The target is a KOW domain-containing protein from Tepidibacillus.

Target sequence: MIKEQPLLNIGEIVEILTGREKGKYGVIIGKENDRYIFIADGDKRKFDQPKRKNIRHIRATGYISKEIVDSLDKNGKVTNAKLRYVLQDYLSNRLPLDEEKGE

Starting binder sequence: DEDEDEDEEEDTEARRRRRIQRMVKVMEAWIEVLGERGRLNDRKFAIILRNLVEEAKERGAPPEVIRRIKRRMYRVFRRALRRQNQ

The two are predicted to dock like this:
């Protein structure tokens, strides 16, 4: 049910569930409407070349990067290096399958 | 069709137009977020507009496209600002 989908936020890291980039992660940098968002990763999908994705084709991580949000707020844009760094940092530090908290 | 593949065999001009259009939509969404958060003002809009126009010029957008971008962004800005101040 759509109401069970977490609210998707600009700056949030998501997993891509379909297509060529299945299993990879990106950052939401824009929303087109209730069904479509724009994703960038600072590598193949640079900030100025985002991928349009149906929200059904992504899984929200719940992690909203303050660095991305602050960069947009301060500079009106995000560097590709920052996008890559944020994603790399997230992936390097993500919790193993609820093991740390017992979740 | 719901997800686009930008690497397909489009001509250079169509690809340029699509990229510019996507960035416009990205910045419109951010303007709306700023407005919802009560953080939208002339200075933040000016930064967003400058960045967008510079990117479009760098990609070769002609003057008429630049004028259309500005017009669209001002309309979005005024609408978001009006809603913020309600």
């Amino acid at each position: 049910m759509i109401k069970e989908q977490p609210l998707l936020n600009i700056g949030e890291i998501v997993e891509i569930l379909t297509g060529r980039e299945k299993g990879k992660y990106g950052v939401i940098i824009g929303k087109e409407n209730d069904r479509y968002i724009f994703i960038a990763d600072g590598d193949k999908r640079k900030f100025d070349q985002p991928k349009r994705k149906n929200i059904r084709h992504i899984r929200a991580t719940g992690y909203i990067s303050k660095e991305i949000v602050d960069s947009l707020d301060k500079n009106g844009k995000v560097t590709n290096a920052k996008l890559r760094y944020v994603l790399q940092d997230y992936l390097s530090n993500r919790l193993p399958l609820d093991e740390e908290k017992g979740e | 069709d719901e997800d686009e593949d930008e690497d397909e065999e489009e001509d250079t001009e169509a690809r340029r137009r699509r990229r510019i259009q996507r960035m416009v939509k990205v910045m419109e969404a951010w303007i709306e977020v700023l407005g919802e958060r009560g953080r939208l003002n002339d200075r933040k809009f000016a930064i967003i507009l400058r960045n967008l126009v510079e990117e479009a010029k760098e990609r070769g957008a002609p003057p008429e496209v630049i004028r259309r971008i500005k017009r669209r962004m001002y309309r979005v800005f005024r609408r978001a600002l009006r809603r913020q101040n309600q």

All structures and effects described here were computed by structure prediction and comparison of the modelled interfaces, rather than measured.

## Round 1: position 39

The binder substitution p.Arg39Tyr was predicted to be strongly deleterious. Arg39, in the loop between the binder's helices, had formed a salt bridge with the target's Asp73. Tyrosine cannot supply that charge, which may explain why the variant could not be placed reliably on the target.

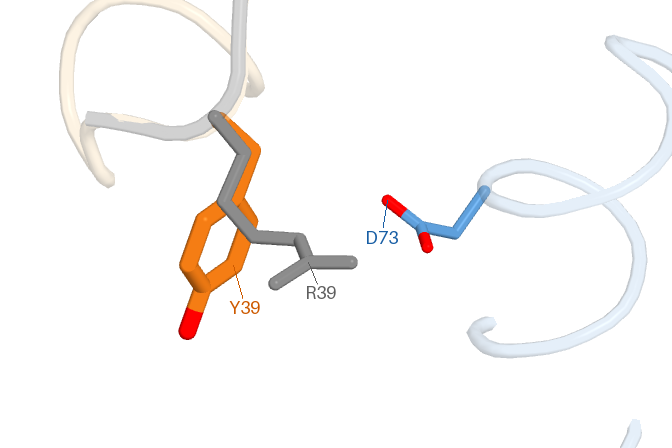
p.Arg39Tyr overlaid on the earlier pose near Asp73, with the old side chain gray, the new one orange and target residues blue. Each close-up shows one of several predicted models, with close polar atoms joined by dashes; only those that persist from model to model count as bonds in the text.

## Round 2: position 25

With p.Lys25Leu, predicted binding was much stronger. On helix 1, Lys25 had packed against the target's strand residues Glu32 and Phe38 and paired electrostatically with Glu32. Leucine kept the packing but gave up the salt bridge, and another, from binder Asp5 to target Arg20, also disappeared. A hydrophobic side chain beside the aromatic ring was apparently worth more than those exposed ion pairs. This variant became the parent sequence.

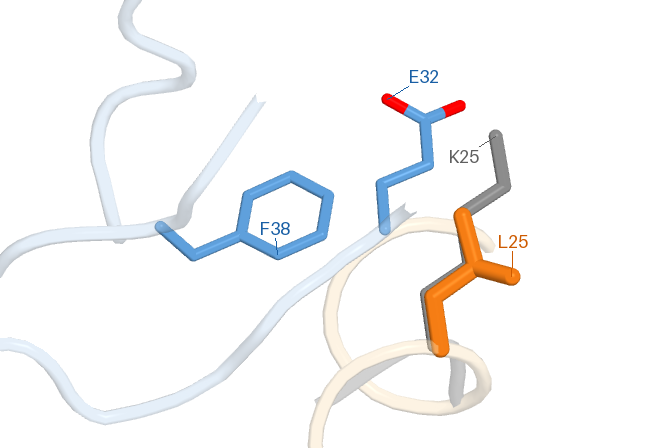
p.Lys25Leu beside the target's Glu32 and Phe38.

## Round 3: position 30

p.Trp30Ile was expected to hurt badly. Trp30, on helix 1, had lain against the target's Ile10, Leu72 and Asp73 and hydrogen-bonded to the Leu72 backbone. Isoleucine has neither the indole's breadth nor its hydrogen-bond donor, so hydrophobicity alone seemed insufficient. No convincing complex emerged.

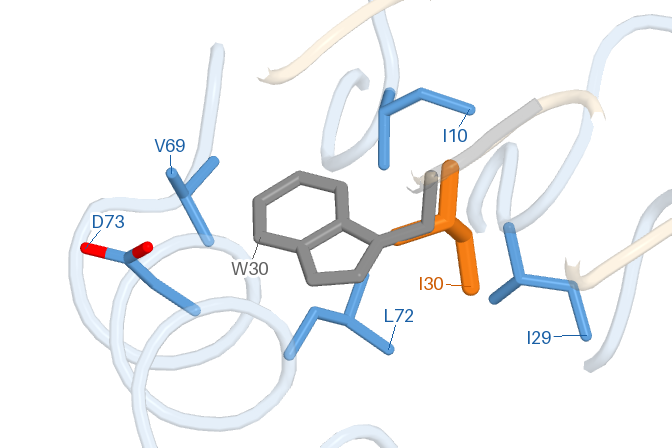
p.Trp30Ile with the target's Ile10, Ile29, Val69, Leu72 and Asp73.

## Round 4: position 47

Predicted binding was far weaker after p.Ile47Gly. Ile47, on helix 2, had rested against the target's Asn75, and the variant's placement was uncertain. Glycine removes that packing surface and also favors helices poorly, so either effect could have contributed.

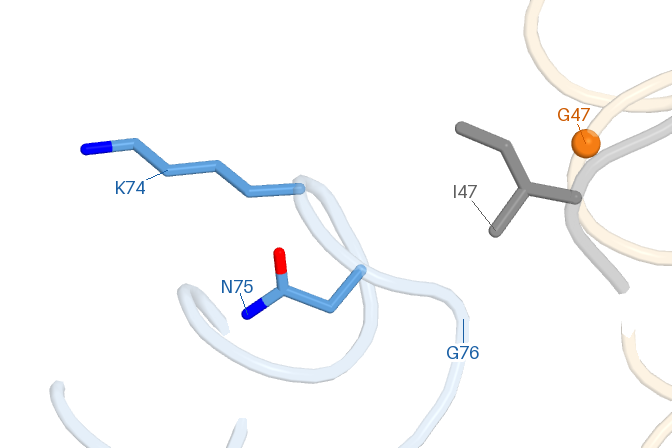
p.Ile47Gly near the target's Lys74, Asn75 and Gly76.

## Round 5: position 39

p.Arg39Lys was predicted to be deleterious, though less so than tyrosine. Lysine preserved the salt bridge to the target's Asp73, so the contacts did not explain the decline. Arginine's longer reach and broad guanidinium group may engage the carboxylate better.

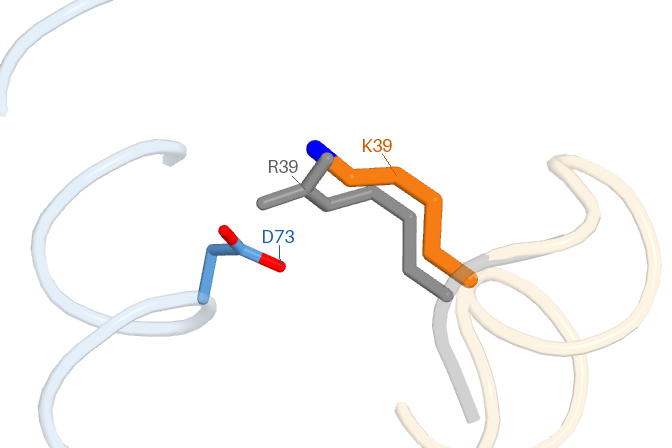
p.Arg39Lys with the target's Asp73.

## Round 6: position 47

The substitution p.Ile47Lys left predicted binding much weaker. Like isoleucine, lysine packed against the target's Asn75, and it added a hydrogen bond to the target's Lys74 backbone, while binder Glu6 paired with target Arg45. These gains did not account for the outcome. Taken with glycine, the result suggested a need for nonpolar bulk here.

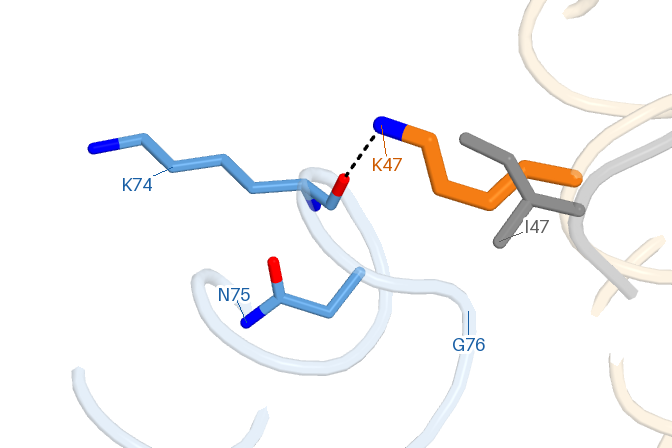
p.Ile47Lys beside the target's Lys74, Asn75 and Gly76.

## Round 7: positions 1, 3, 25 and 48

Together, p.Asp1Ile, p.Asp3Glu, p.Leu25His and p.Ile48Val were expected to hurt severely, and no dependable pose was found. The binder's Asp1, Asp3 and Ile48 had only grazed the target, whereas Leu25 had packed against its Glu32 and Phe38. The more polar histidine was therefore a plausible cause, but was not tested alone.

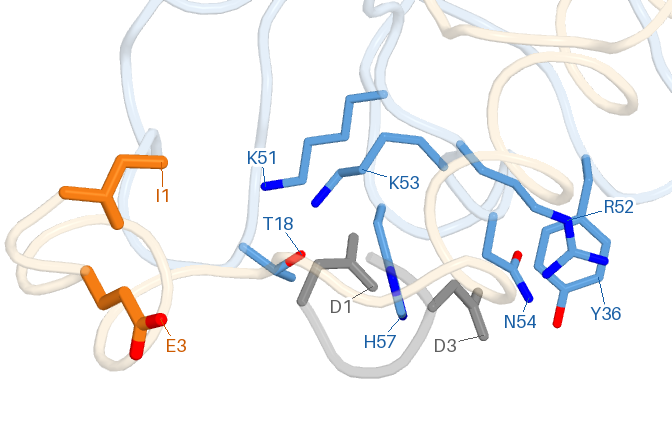
p.Asp3Glu and p.Asp1Ile overlaid on the earlier pose, near target residues including Thr18, Tyr36, Arg52 and Lys53.

## Round 8: positions 9, 27, 44 and 47

Combining p.Glu9Asp, p.Met27Arg, p.Lys44Arg and p.Ile47Thr made predicted binding far weaker. Lys44, on helix 2, had held the target's Asp73 through a salt bridge and a backbone hydrogen bond; arginine scarcely reached it. Thr47 only brushed the target's Asn75, and position 9 remained unengaged. Arg27 settled against the target's Phe47, but binder Met23 lost its packing on that residue, Asp48 and Pro50. Both helices thus seemed to loosen their hold.

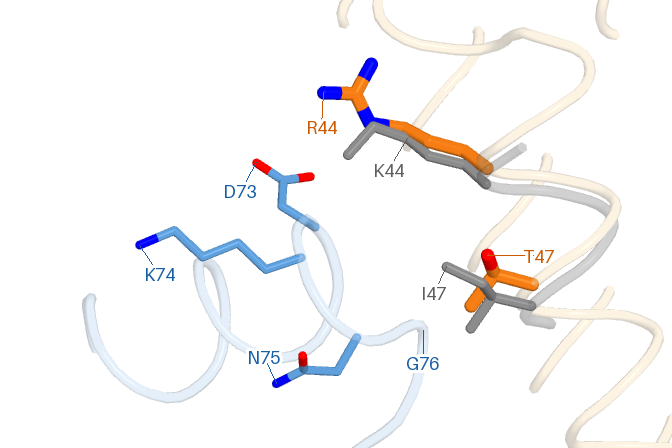
p.Ile47Thr and p.Lys44Arg with the target's Asp73, Lys74, Asn75 and Gly76.

## Round 9: positions 22, 27, 39 and 47

The set p.Arg22Asn, p.Met27Phe, p.Arg39Lys and p.Ile47Lys was predicted to be highly deleterious. On helix 1, Asn22 retained arginine's packing on the target's Phe38 but not its hydrogen bond to the Pro50 backbone, while Phe27 packed on the target's Phe47. Binder Trp30 shifted, exchanging its backbone hydrogen bond from target Leu72 to Ile29. Both lysines had already been unfavorable singly, so the other substitutions could not be judged.

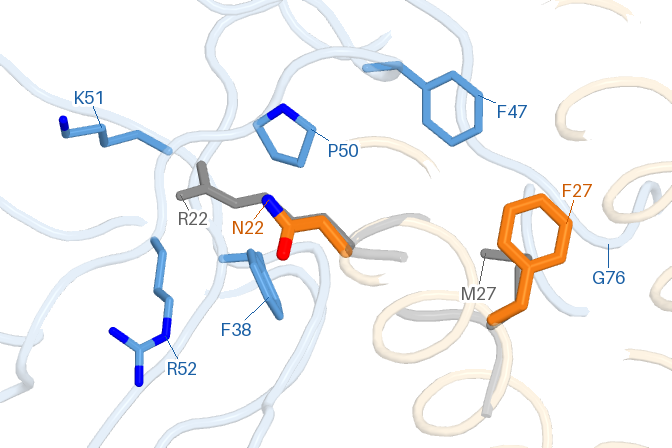
p.Arg22Asn and p.Met27Phe amid target residues including Phe38, Phe47 and Pro50.

## Round 10: positions 4, 22, 25 and 39

Predicted binding fell sharply with p.Glu4Asp, p.Arg22Met, p.Leu25His and p.Arg39His. The original residues had contacted the target's Lys51, Pro50, Phe38 and Asp73, among others, but the variant had no trustworthy pose. Methionine lacks arginine's hydrogen-bonding groups and histidine is mostly uncharged, so several interactions may have suffered at once.

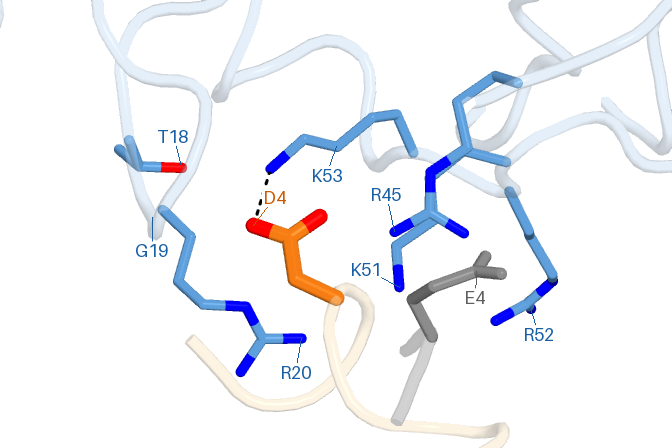
p.Glu4Asp near target residues including Arg20, Arg45, Lys51 and Arg52.

## Round 11: positions 5, 22, 55 and 59

p.Asp5Gln, p.Arg22Ile, p.Glu55Asp and p.Arg59Val were jointly expected to hurt a great deal. Ile22 packed on the target's Phe38 and Pro50 without arginine's hydrogen bond, and Gln5 made no lasting contact. On helix 2, the shorter Asp55 and Val59 both left the target's Asp48, removing a like-charge approach but also Arg59's salt bridge and hydrogen bond. Binder Arg19 paired with Asp48 instead, yet Met23 again lost its packing on that target loop.

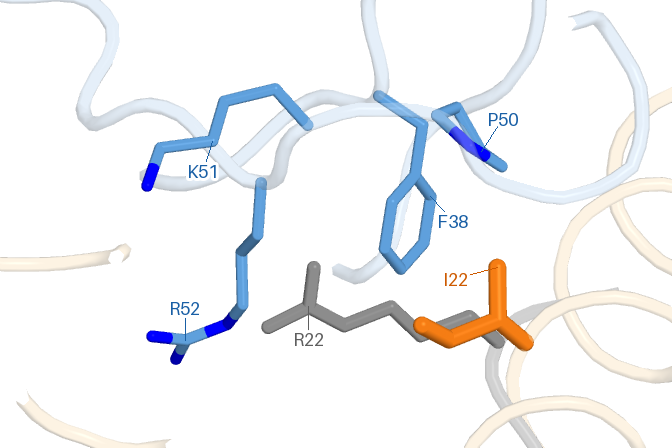
p.Arg22Ile with the target's Phe38, Pro50, Lys51 and Arg52.

## Round 12: position 4

p.Glu4Ile was predicted to be neutral. Glu4, in the binder's acidic N-terminal tail, had packed against the target's Lys51, which isoleucine hardly met. Neither the charge nor the contact appeared to matter much, and the parent sequence was kept.

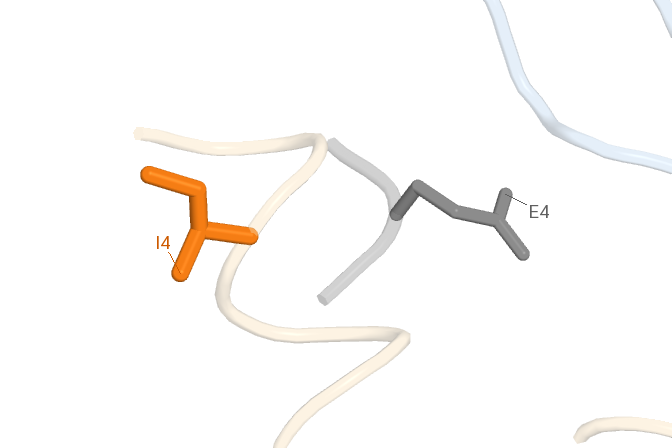
p.Glu4Ile with the old binder overlaid on the new pose and no target residue near enough to draw.

## Round 13: position 4

With p.Glu4Asp, predicted binding was essentially unchanged. Aspartate kept the contact with the target's Lys51, and added packing and a backbone hydrogen bond with its Arg52. Ordering a flexible tail may cost about as much as such contacts return. The substitution was not retained, but was unlikely to explain round 10.

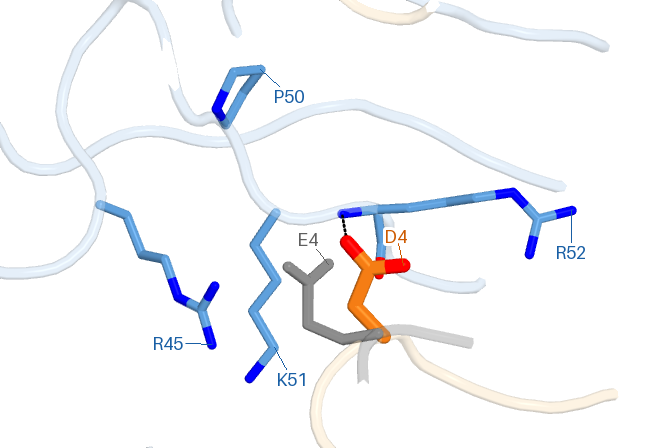
p.Glu4Asp beside the target's Arg45, Pro50, Lys51 and Arg52.

## Round 14: positions 19, 37, 44 and 55

The combination of p.Arg19Gln, p.Arg37Leu, p.Lys44Arg and p.Glu55Met was expected neither to help nor to hurt, and was not carried forward. Gln19 loosened the packing on the target's Gln49, and Leu37 lost a marginal contact with its Val69. Met55 removed the like charge beside the target's Asp48, along with most of the packing. Unlike in round 8, Arg44 kept the salt bridge to target Asp73. Small gains and losses may have cancelled.

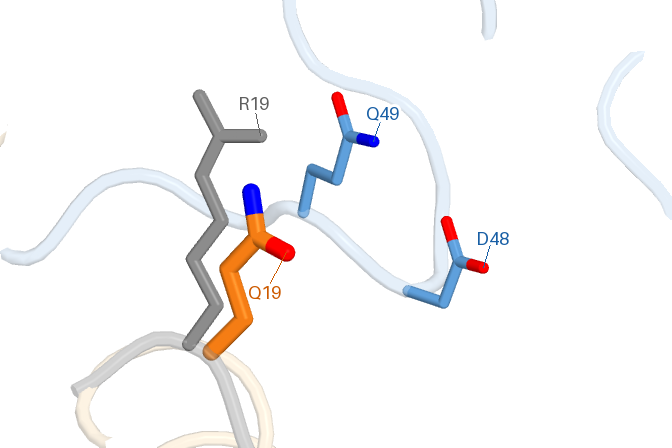
p.Arg19Gln near the target's Asp48 and Gln49.

## Round 15: positions 3, 19, 39 and 44

p.Asp3Lys, p.Arg19Glu, p.Arg39Phe and p.Lys44Glu gave much weaker predicted binding. The binder adopted a different pose, with Phe39 against the target's Gly76, Glu44 paired with its Lys77, and Lys3 and Glu19 unengaged. Removing both positive partners of the target's Asp73 plausibly undid the original arrangement.

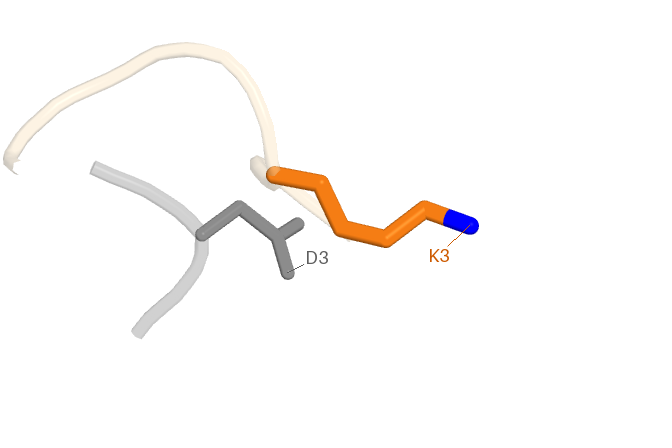
p.Asp3Lys with the old binder overlaid on the new pose and no target residue within drawing range.

## Round 16: positions 4, 27, 29 and 55

A strongly deleterious effect was predicted for p.Glu4Tyr, p.Met27Ser, p.Ala29Lys and p.Glu55Gly, and the pose was unreliable. Ala29, on helix 1, had sat lightly against the target's Ile10, Gly30 and Lys31, where lysine might be crowded or repelled. Serine and glycine could also have destabilized the helices, so the cause remained unresolved.

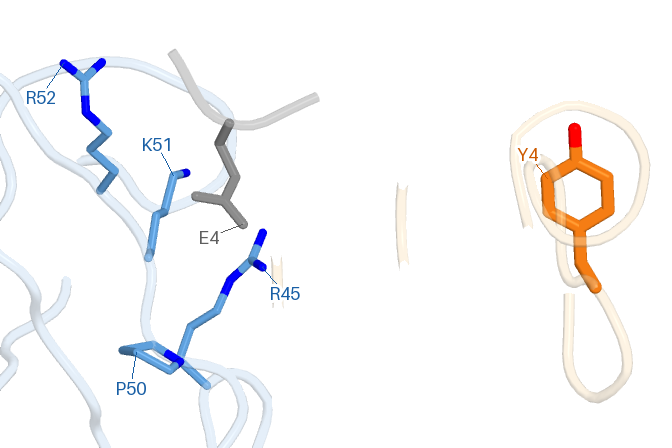
p.Glu4Tyr overlaid on the earlier pose near the target's Arg45, Pro50, Lys51 and Arg52.

## Round 17: positions 1, 2, 29 and 59

With p.Asp1Leu, p.Glu2His, p.Ala29Ser and p.Arg59Lys, predicted binding was stronger, and all were kept. Where alanine had made only light contact, Ser29 packed against the target's Gly30 and Lys31 and hydrogen-bonded to the Lys31 backbone. Lys59 retained the salt bridge to the target's Asp48 but lost the backbone hydrogen bond, and Leu1 and His2 made no persistent contact. A small hydroxyl reaching the strand offered a plausible explanation, although no variant isolated it.

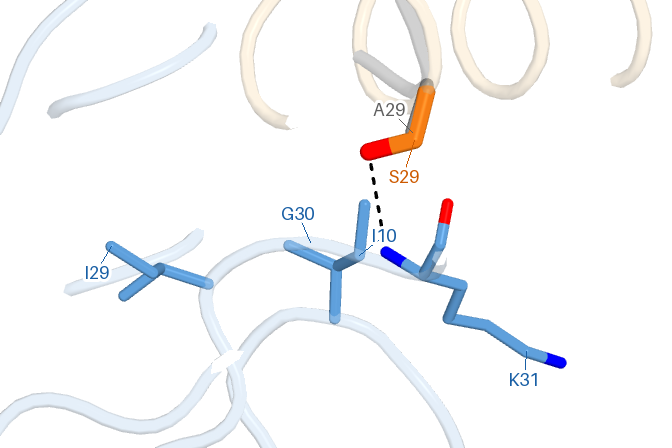
p.Ala29Ser with the target's Ile10, Ile29, Gly30 and Lys31.

## What the predictions favor

The best design carried p.Asp1Leu, p.Glu2His, p.Lys25Leu, p.Ala29Ser and p.Arg59Lys. Its interface was modelled with confidence, and its predicted binding was much stronger than at the start.

Final binder sequence: LHDEDEDEEEDTEARRRRRIQRMVLVMESWIEVLGERGRLNDRKFAIILRNLVEEAKEKGAPPEVIRRIKRRMYRVFRRALRRQNQ

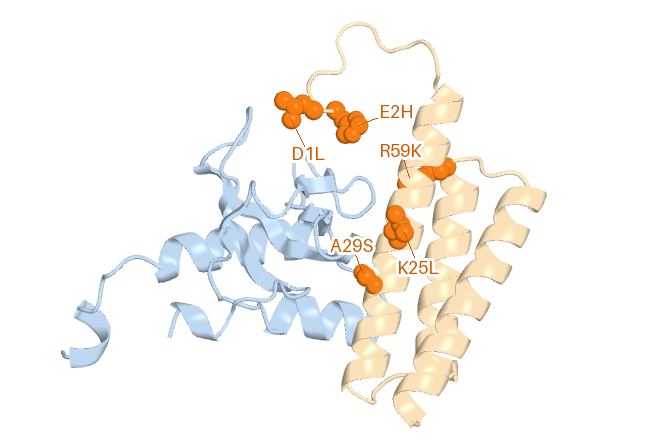
The final complex, with the target pale blue, the binder pale orange and side chains differing from the start as orange spheres.

On helix 1, the predictions favored leucine over lysine at position 25, beside the target's Phe38, and tryptophan at 30, for both its packing and its hydrogen bond to target Leu72. Less directly, they supported a small residue such as serine at 29 and arginine at 22, reaching the target's Pro50 backbone. The binder's Met23, Val26 and Asn51 also lay in the interface but were never varied.

The target's Asp73 was best served by arginine at binder position 39 and a positive residue at 44. Position 47 favored nonpolar isoleucine against the target's Asn75, while either lysine or arginine at 59 could pair with its Asp48.

The changes to avoid were removing positive charge around the target's Asp73, shrinking binder Trp30, placing glycine or lysine at 47, and probably dislodging binder Met23. Extra hydrogen bonds did not by themselves improve predicted binding, and the flexible tail appeared to offer little.